The binder covers a mixed surface of helix, strand and loop on an ArsR/SmtB family metalloregulator, a transcription factor from Eubacteriales. Lysines and arginines on this surface lie alongside exposed aliphatic and aromatic side chains.

Target sequence: MDITMQLKAISDPTRYKIIGLLLERHYCVRILSKKLNISESAVSQHMSVLKEAGIVYGKKLGYHMHYIVKTDTLQRIRDEMSKMLQSAEQSSKEIKNCSCEYSCDR

Starting design, a 94-residue minibinder: MPSRDKIAKVREILRLARLIADLRTGDFPILERVYELIEEALGDDPESLDELYRAMAAIDDAVALDISPERIERHARRFERAGERLIARLEREA

In silico complex, binder last:
């Protein structure tokens, strides 16, 4: 799964709020629609984006599909952010130690 | 499924329903387990399955919508009574 697809899915304000709600409890589309005060169609569209990015999965409980956040996907996102931070910290150290004989704008 | 095993699973459903009622709430693992037990015990009995699924949905909705603890308890006690009636029927048929 491409990390940019995952980041794009999370960056939307409504989808970010949906993730927060799903981390508290499982929900179906009808309940999410009521909590967010948006149409079920709109929730379904947001949910499709989250499912396609591997952020959530559906589980049928009784007659309704309930959605759960995939923790392994969140861990992968955390790991990618950690790699970016580590690289930025290393590059900052290299720039600080850079010799003026070479361009530091490379 | 043998009636003895079905009755045992419905008794476990009742135990979890009483727990939900006593605590006036239910976390996701408890609610998920109840759904699983209903399917396991009553998958071959569509009428009883439907009754318990609808009663369980009322609890699930009440928890999910942050309805008062009193209303959650009321739904859980109603579910418990439905399970008790089911056990009584299953024991008569055994």
């Amino acid at each position: 799964m491409d990390i940019t697809m995952q980041l794009k899915a999370i960056s939307d304000p409504t989808r970010y709020k949906i993730i927060g709600l799903l981390l508290e409890r499982h929900y179906c589309v009808r309940i999410l629609s009521k909590k967010l005060n948006i149409s079920e169609s709109a929730v379904s569209q947001h949910m499709s984006v989250l499912k396609e990015a591997g952020i959530v999965y559906g589980k049928k409980l009784g007659y309704h599909m309930h959605y759960i956040v995939k923790t392994d996907t969140l861990q992968r996102i955390r790991d990618e952010m950690s790699k970016m931070l580590q690289s930025a910290e290393q590059s900052s150290k290299e720039i600080k130690n850079c010799s003026c004989e070479y361009s530091c704008d490379r | 499924m043998p009636s003895r095993d079905k009755i045992a699973k419905v008794r476990e459903i009742l135990r979890l329903a009483r727990l939900i009622a006593d605590l006036r709430t239910g976390d996701f693992p408890i609610l998920e387990r109840v759904y699983e037990l209903i399917e396991e015990a009553l998958g071959d009995d569509p009428e009883s399955l439907d009754e318990l699924y609808r009663a369980m949905a009322a609890i699930d909705d009440a928890v999910a919508l942050d309805i008062s603890p009193e209303r959650i308890e009321r739904h859980a006690r109603r579910f418990e009574r439905a399970g008790e009636r089911l056990i009584a029927r299953l024991e008569r048929e055994a």

Initially, binder helix 2 lies against target H26, K59, L61, G62 and I68, while helix 3 runs from target Y63 to the helical residues R30, I31, K34 and K35. All structures and binding effects described here are computed, not measured.

## Design 1: E32D/L65F

E32D/L65F greatly reduces predicted target engagement relative to the starting design. Binder E32 originally forms a salt bridge with target K59, and binder L65 rests against target I31 and K34. The shorter aspartate may not reach the lysine, and phenylalanine may crowd the target helix, but the variant has no reliable pose to show either effect.

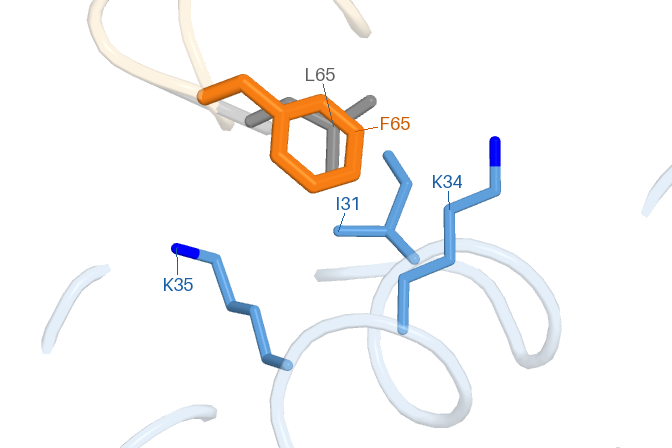
Binder L65F beside target I31, K34 and K35, with the old side chain gray, the new one orange and target residues blue. The close-ups each come from a single predicted structure, whose polar contacts are dashed; only those that persist from model to model count as bonds in the text.

## Design 2: F28Q/A64W

Variant F28Q/A64W shows a large loss in computed affinity. In the starting binder, F28 contacts target H26, L61 and I68, while A64 sits against target Y27 and I31 and hydrogen-bonds through its backbone to target K35. The new arrangement is uncertain. Glutamine plausibly weakens a nonpolar contact, and tryptophan may not fit where alanine does.

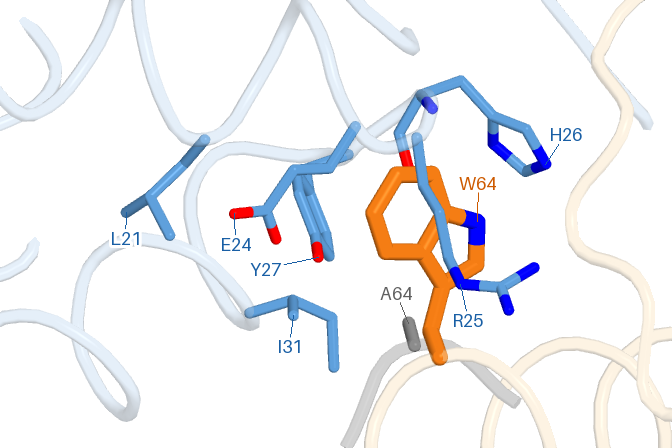
Binder A64W, overlaid on the earlier pose, near target R25, Y27 and I31.

## Design 3: F28Q/A64K

In silico, F28Q/A64K should lower affinity relative to the starting design. Its binding mode is also unresolved, but the loss is milder than in design 2, which differs only at binder position 64. A flexible lysine may be easier to accommodate beside target Y27 and I31 than a rigid tryptophan.

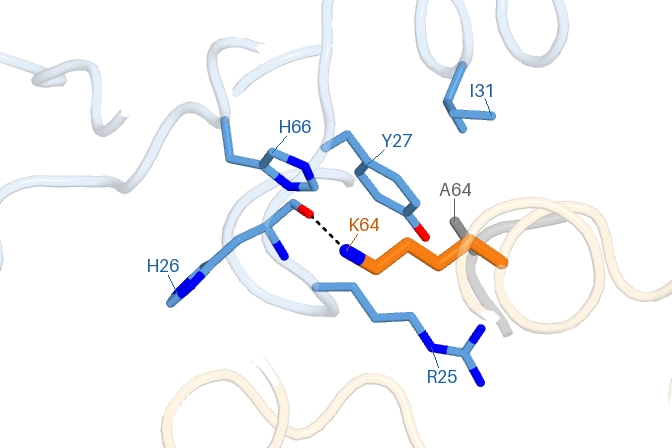
Binder A64K near target R25, Y27 and I31.

## Design 4: Y35S/D60G

With Y35S/D60G, the binder is predicted to fall far short of the starting design. The edits remove the ring of binder Y35, which covers target L61 and G62, and the carboxylate of binder D60, which hydrogen-bonds to target H66. Glycine may also destabilize helix 3. No dependable complex emerges, and either edit could be responsible.

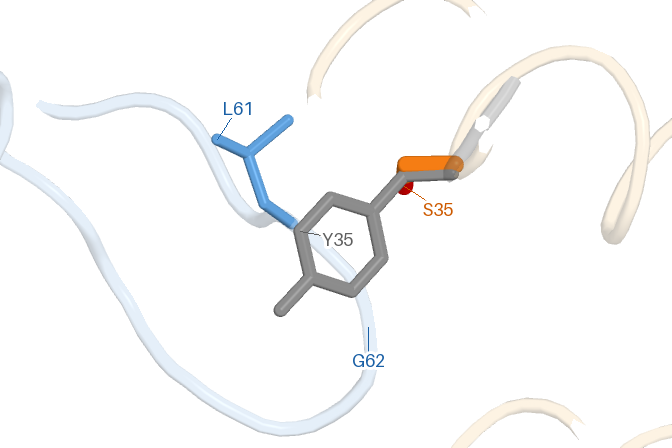
Binder Y35S, overlaid on the earlier pose, beside target L61 and G62.

## Design 5: F28L/E84R

The F28L/E84R variant shows greatly improved predicted binding. On binder helix 2, L28 keeps the contacts with target H26 and I68, though not with L61 in this model. Elsewhere, binder G26 gains a backbone hydrogen bond to target H26, and binder R54 meets target Y63. The smaller leucine may let the neighboring loop settle closer.

Binder position 84, on helix 4, makes no persistent target contact before or after, although an indirect contribution cannot be excluded. Both edits are carried forward in the best design so far.

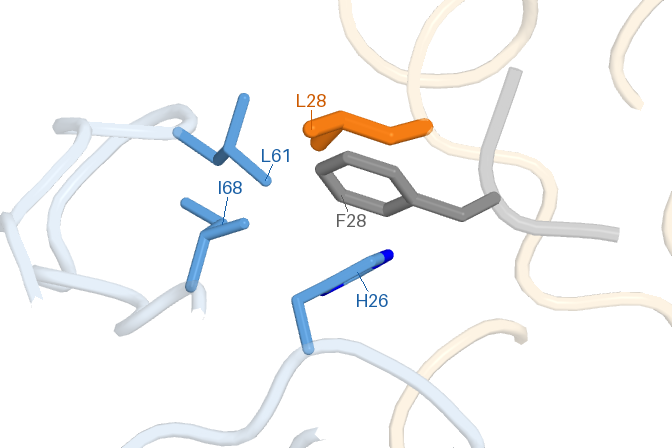
Binder F28L beside target H26, L61 and I68.

## Design 6: L28F/L31S

When L28F/L31S is introduced into design 5, modelled binding declines sharply. The restored binder F28 touches target K59 and L61 as well as H26 and I68. Binder S31 trades leucine's contact with target L61 for a hydrogen bond to target H26, and the backbone bond from binder G26 disappears. The added contacts apparently do not compensate for those lost.

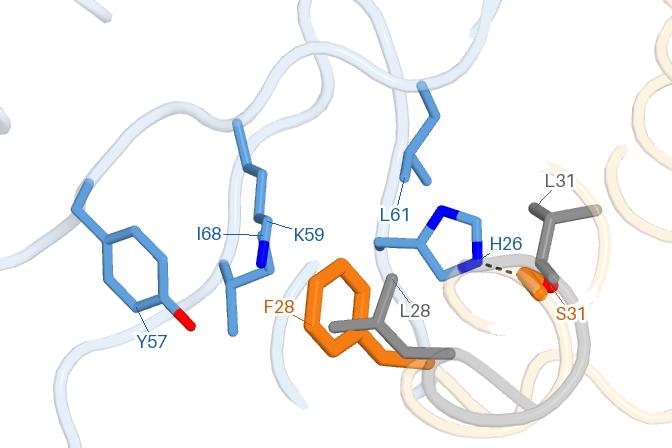
Binder L28F/L31S among target H26, K59, L61 and I68.

## Design 7: L28E/L31V

L28E/L31V leaves predicted engagement far below that of design 5, and the binder cannot be placed with confidence. Glutamate would put a charge where binder L28 meets target H26 and I68. Valine, shorter and less suited to a helix, may weaken the contact that binder L31 makes with target L61.

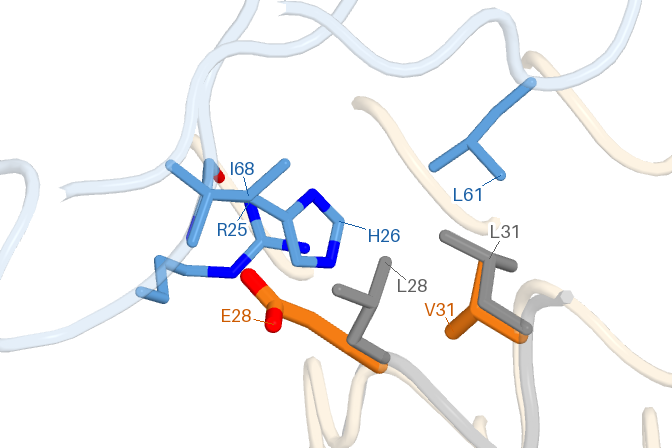
Binder L28E/L31V, overlaid on the earlier pose, near target H26, L61 and I68.

## Design 8: Y35T/A64L

Variant Y35T/A64L gives a large loss in expected affinity against design 5. Its geometry is unresolved. Threonine is probably too short and polar to replace binder Y35 over target L61 and G62, while leucine may overfill the space that binder A64 occupies beside target Y27.

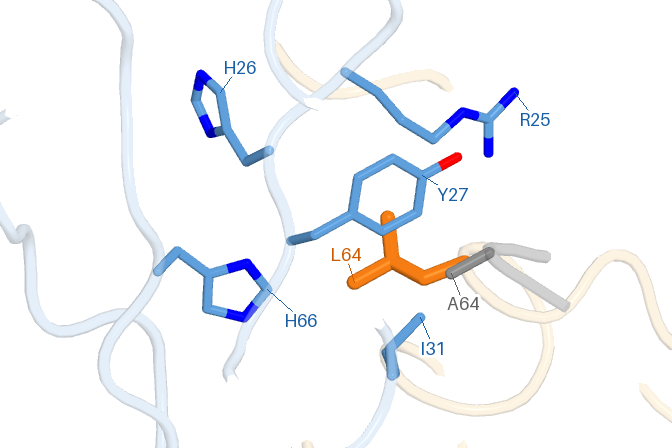
Binder A64L near target R25, Y27 and I31.

## Design 9: Y35L/I67A

In silico, Y35L/I67A should raise affinity above that of design 5. Binder L35 covers target L61 and G62 as tyrosine does, suggesting that this patch needs nonpolar contact but no ring. Binder loop position 67 has no lasting target contact in either form, yet its neighbor D66 gains a salt bridge with target K35, and binder A64 now touches target R25. Either edit could underlie these shifts. Both are kept, making this the best design so far.

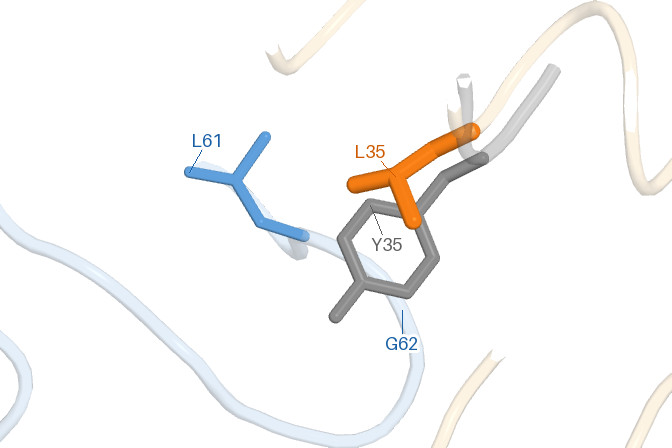
Binder Y35L beside target L61 and G62.

## Design 10: L28Y/L65D

With L28Y/L65D, the binder is predicted to underperform design 9 by a wide margin. In that design, binder L28 lies against target H26, L61 and I68, and binder L65 against target I31 and K34. The variant lacks a trustworthy pose. Tyrosine may be too bulky, and aspartate would sacrifice nonpolar contact despite the nearby lysine.

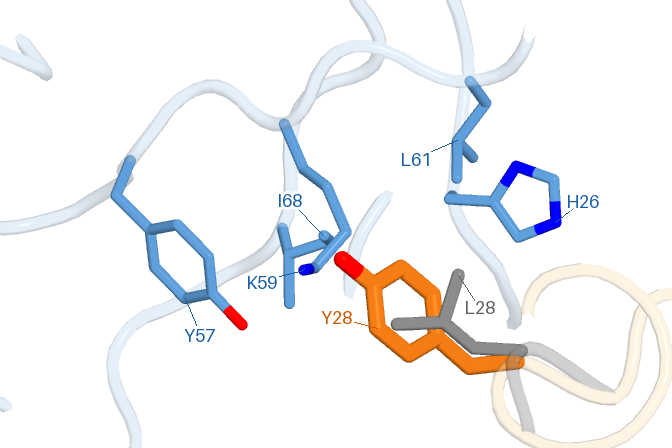
Binder L28Y, overlaid on the earlier pose, near target H26, L61 and I68.

## Design 11: E32Y/A64W

The E32Y/A64W variant shows much weaker computed binding than design 9. Tyrosine cannot preserve the salt bridge from binder E32 to target K59, and tryptophan adds bulk where binder A64 fits against target R25 and Y27. Both are plausible causes, though the new contacts cannot be established.

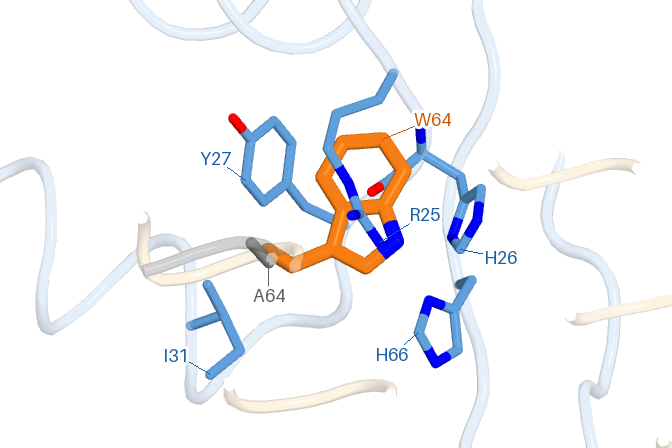
Binder A64W, overlaid on the earlier pose, beside target R25, H26 and Y27.

## Design 12: D60N/D61F

When D60N/D61F is introduced, predicted binding falls steeply from that of design 9. There, binder D60 and D61 form salt bridges with target R25 and R30, respectively, and D61 also touches target I31. Neutralizing both acids probably removes useful charge pairing, although no reliable structure confirms this.

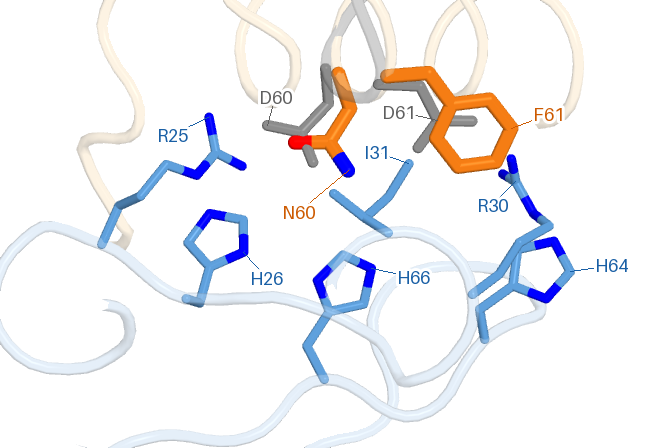
Binder D60N/D61F, overlaid on the earlier pose, near target R25, R30 and I31.

## Design 13: L28F/E32G

L28F/E32G strongly reduces modelled engagement relative to design 9 and leaves the binder's placement uncertain. Phenylalanine returns a larger side chain to the patch formed by target H26, L61 and I68. Glycine removes the acid that pairs with target K59 and may loosen binder helix 2.

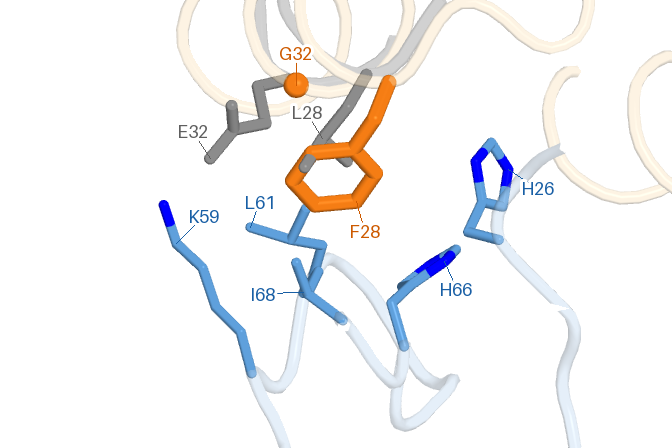
Binder L28F/E32G near target H26, K59, L61 and I68.

## Design 14: D60H/L65M

Variant D60H/L65M shows a large drop in predicted affinity from design 9. Binder H60 rests on target H66, replacing the salt bridge to target R25, and binder A64 also loses contact with that arginine. Binder M65 retains target I31 and K34 and reaches K35. Its wider reach does not appear to offset the release of target R25.

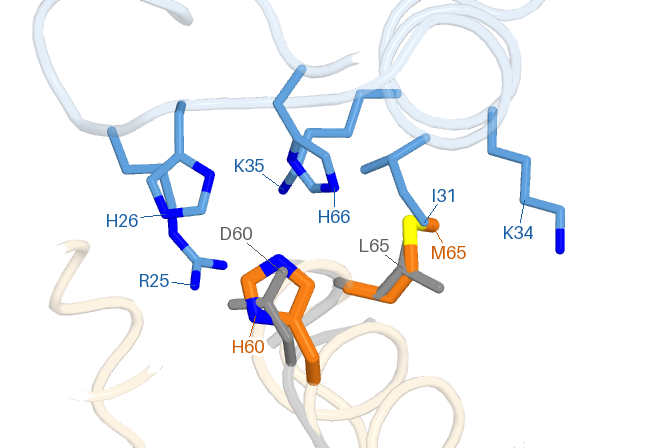
Binder D60H/L65M among target R25, I31, K34, K35 and H66.

## Design 15: L28N/A64Y

In silico, L28N/A64Y should lower affinity far below that of design 9. No clear binding mode is obtained. Asparagine seems a poor partner for the nonpolar target L61 and I68, and tyrosine may push binder helix 3 away from target R25 and Y27.

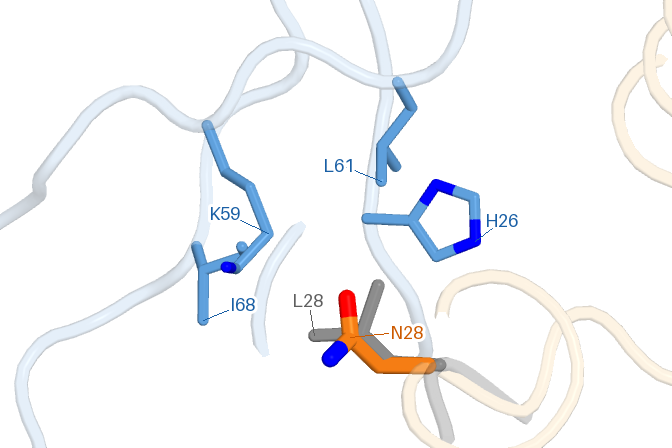
Binder L28N, overlaid on the earlier pose, near target H26, L61 and I68.

## Design 16: R54M/D60E

With R54M/D60E, the binder is expected to perform far worse than design 9. Before the edits, binder R54 leans on target Y63 and binder D60 pairs with target R25. Methionine could in principle keep the packing and glutamate the charge, so without a dependable pose the contacts do not explain the loss.

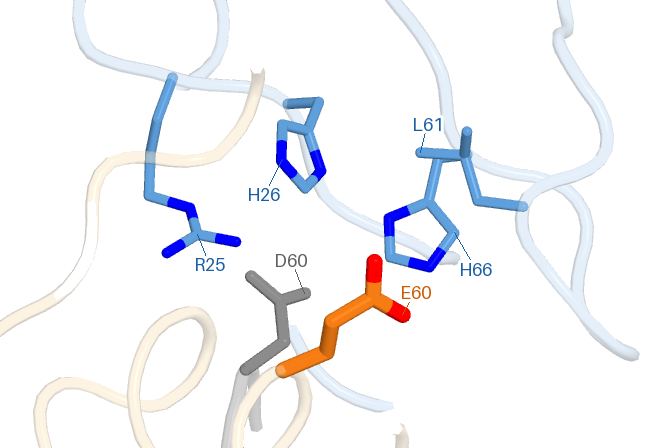
Binder D60E, overlaid on the earlier pose, near target R25, H26 and H66.

## Design 17: D61T/A64M

The D61T/A64M variant shows greatly reduced predicted binding compared with design 9. Threonine lacks the charge that pairs binder D61 with target R30, and methionine may need more room than binder A64 has beside target R25 and Y27. The variant's own contacts remain undetermined.

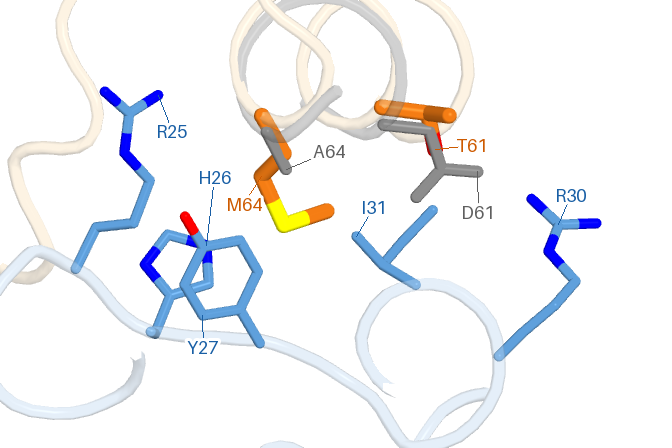
Binder D61T/A64M near target R25, Y27, R30 and I31.

## The resulting interface

Design 9 is the best overall, with predicted binding far above that of the starting design, from which it differs by F28L/Y35L/I67A/E84R. Its interface is modelled with confidence.

Final sequence: MPSRDKIAKVREILRLARLIADLRTGDLPILERVLELIEEALGDDPESLDELYRAMAAIDDAVALDASPERIERHARRFERAGRRLIARLEREA

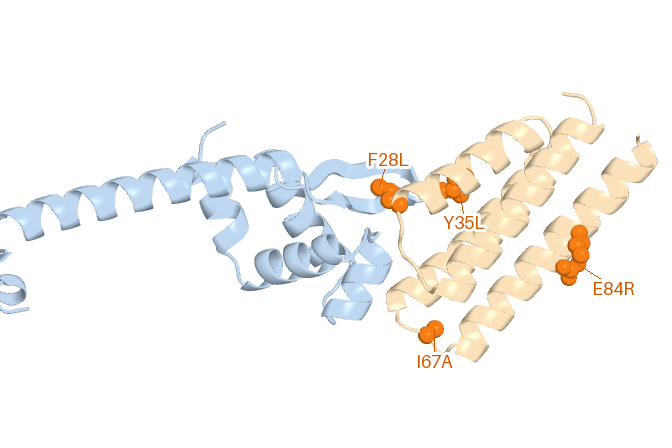
The whole final complex, with the target pale blue, the binder pale orange and the side chains of F28L/Y35L/I67A/E84R as orange spheres.

The predictions favor medium-sized nonpolar side chains at three binder positions: L28 against target H26, L61 and I68; L35 over target L61 and G62; and L65 against target I31 and K34. They also favor a small residue at binder position 64, where alanine fits beside target R25 and Y27 and its backbone bonds to target K35.

Around these contacts, the favored design matches positive charges with acids: binder E32, D60, D61 and D66 pair with target K59, R25, R30 and K35, respectively. Binder D50, Y53 and R54 gather around target Y63, and the backbone of binder G26 bonds to target H26.

The predictions disfavor designs that enlarge binder A64, place aromatic or polar residues at position 28, put small polar residues at 35, or replace L31 or L65. The same holds for designs that alter binder E32, D60 or D61, even through the charge-preserving E32D or D60E. Because every design carries paired edits, these preferences are inferred from combinations and are strongest where several substitutions agree.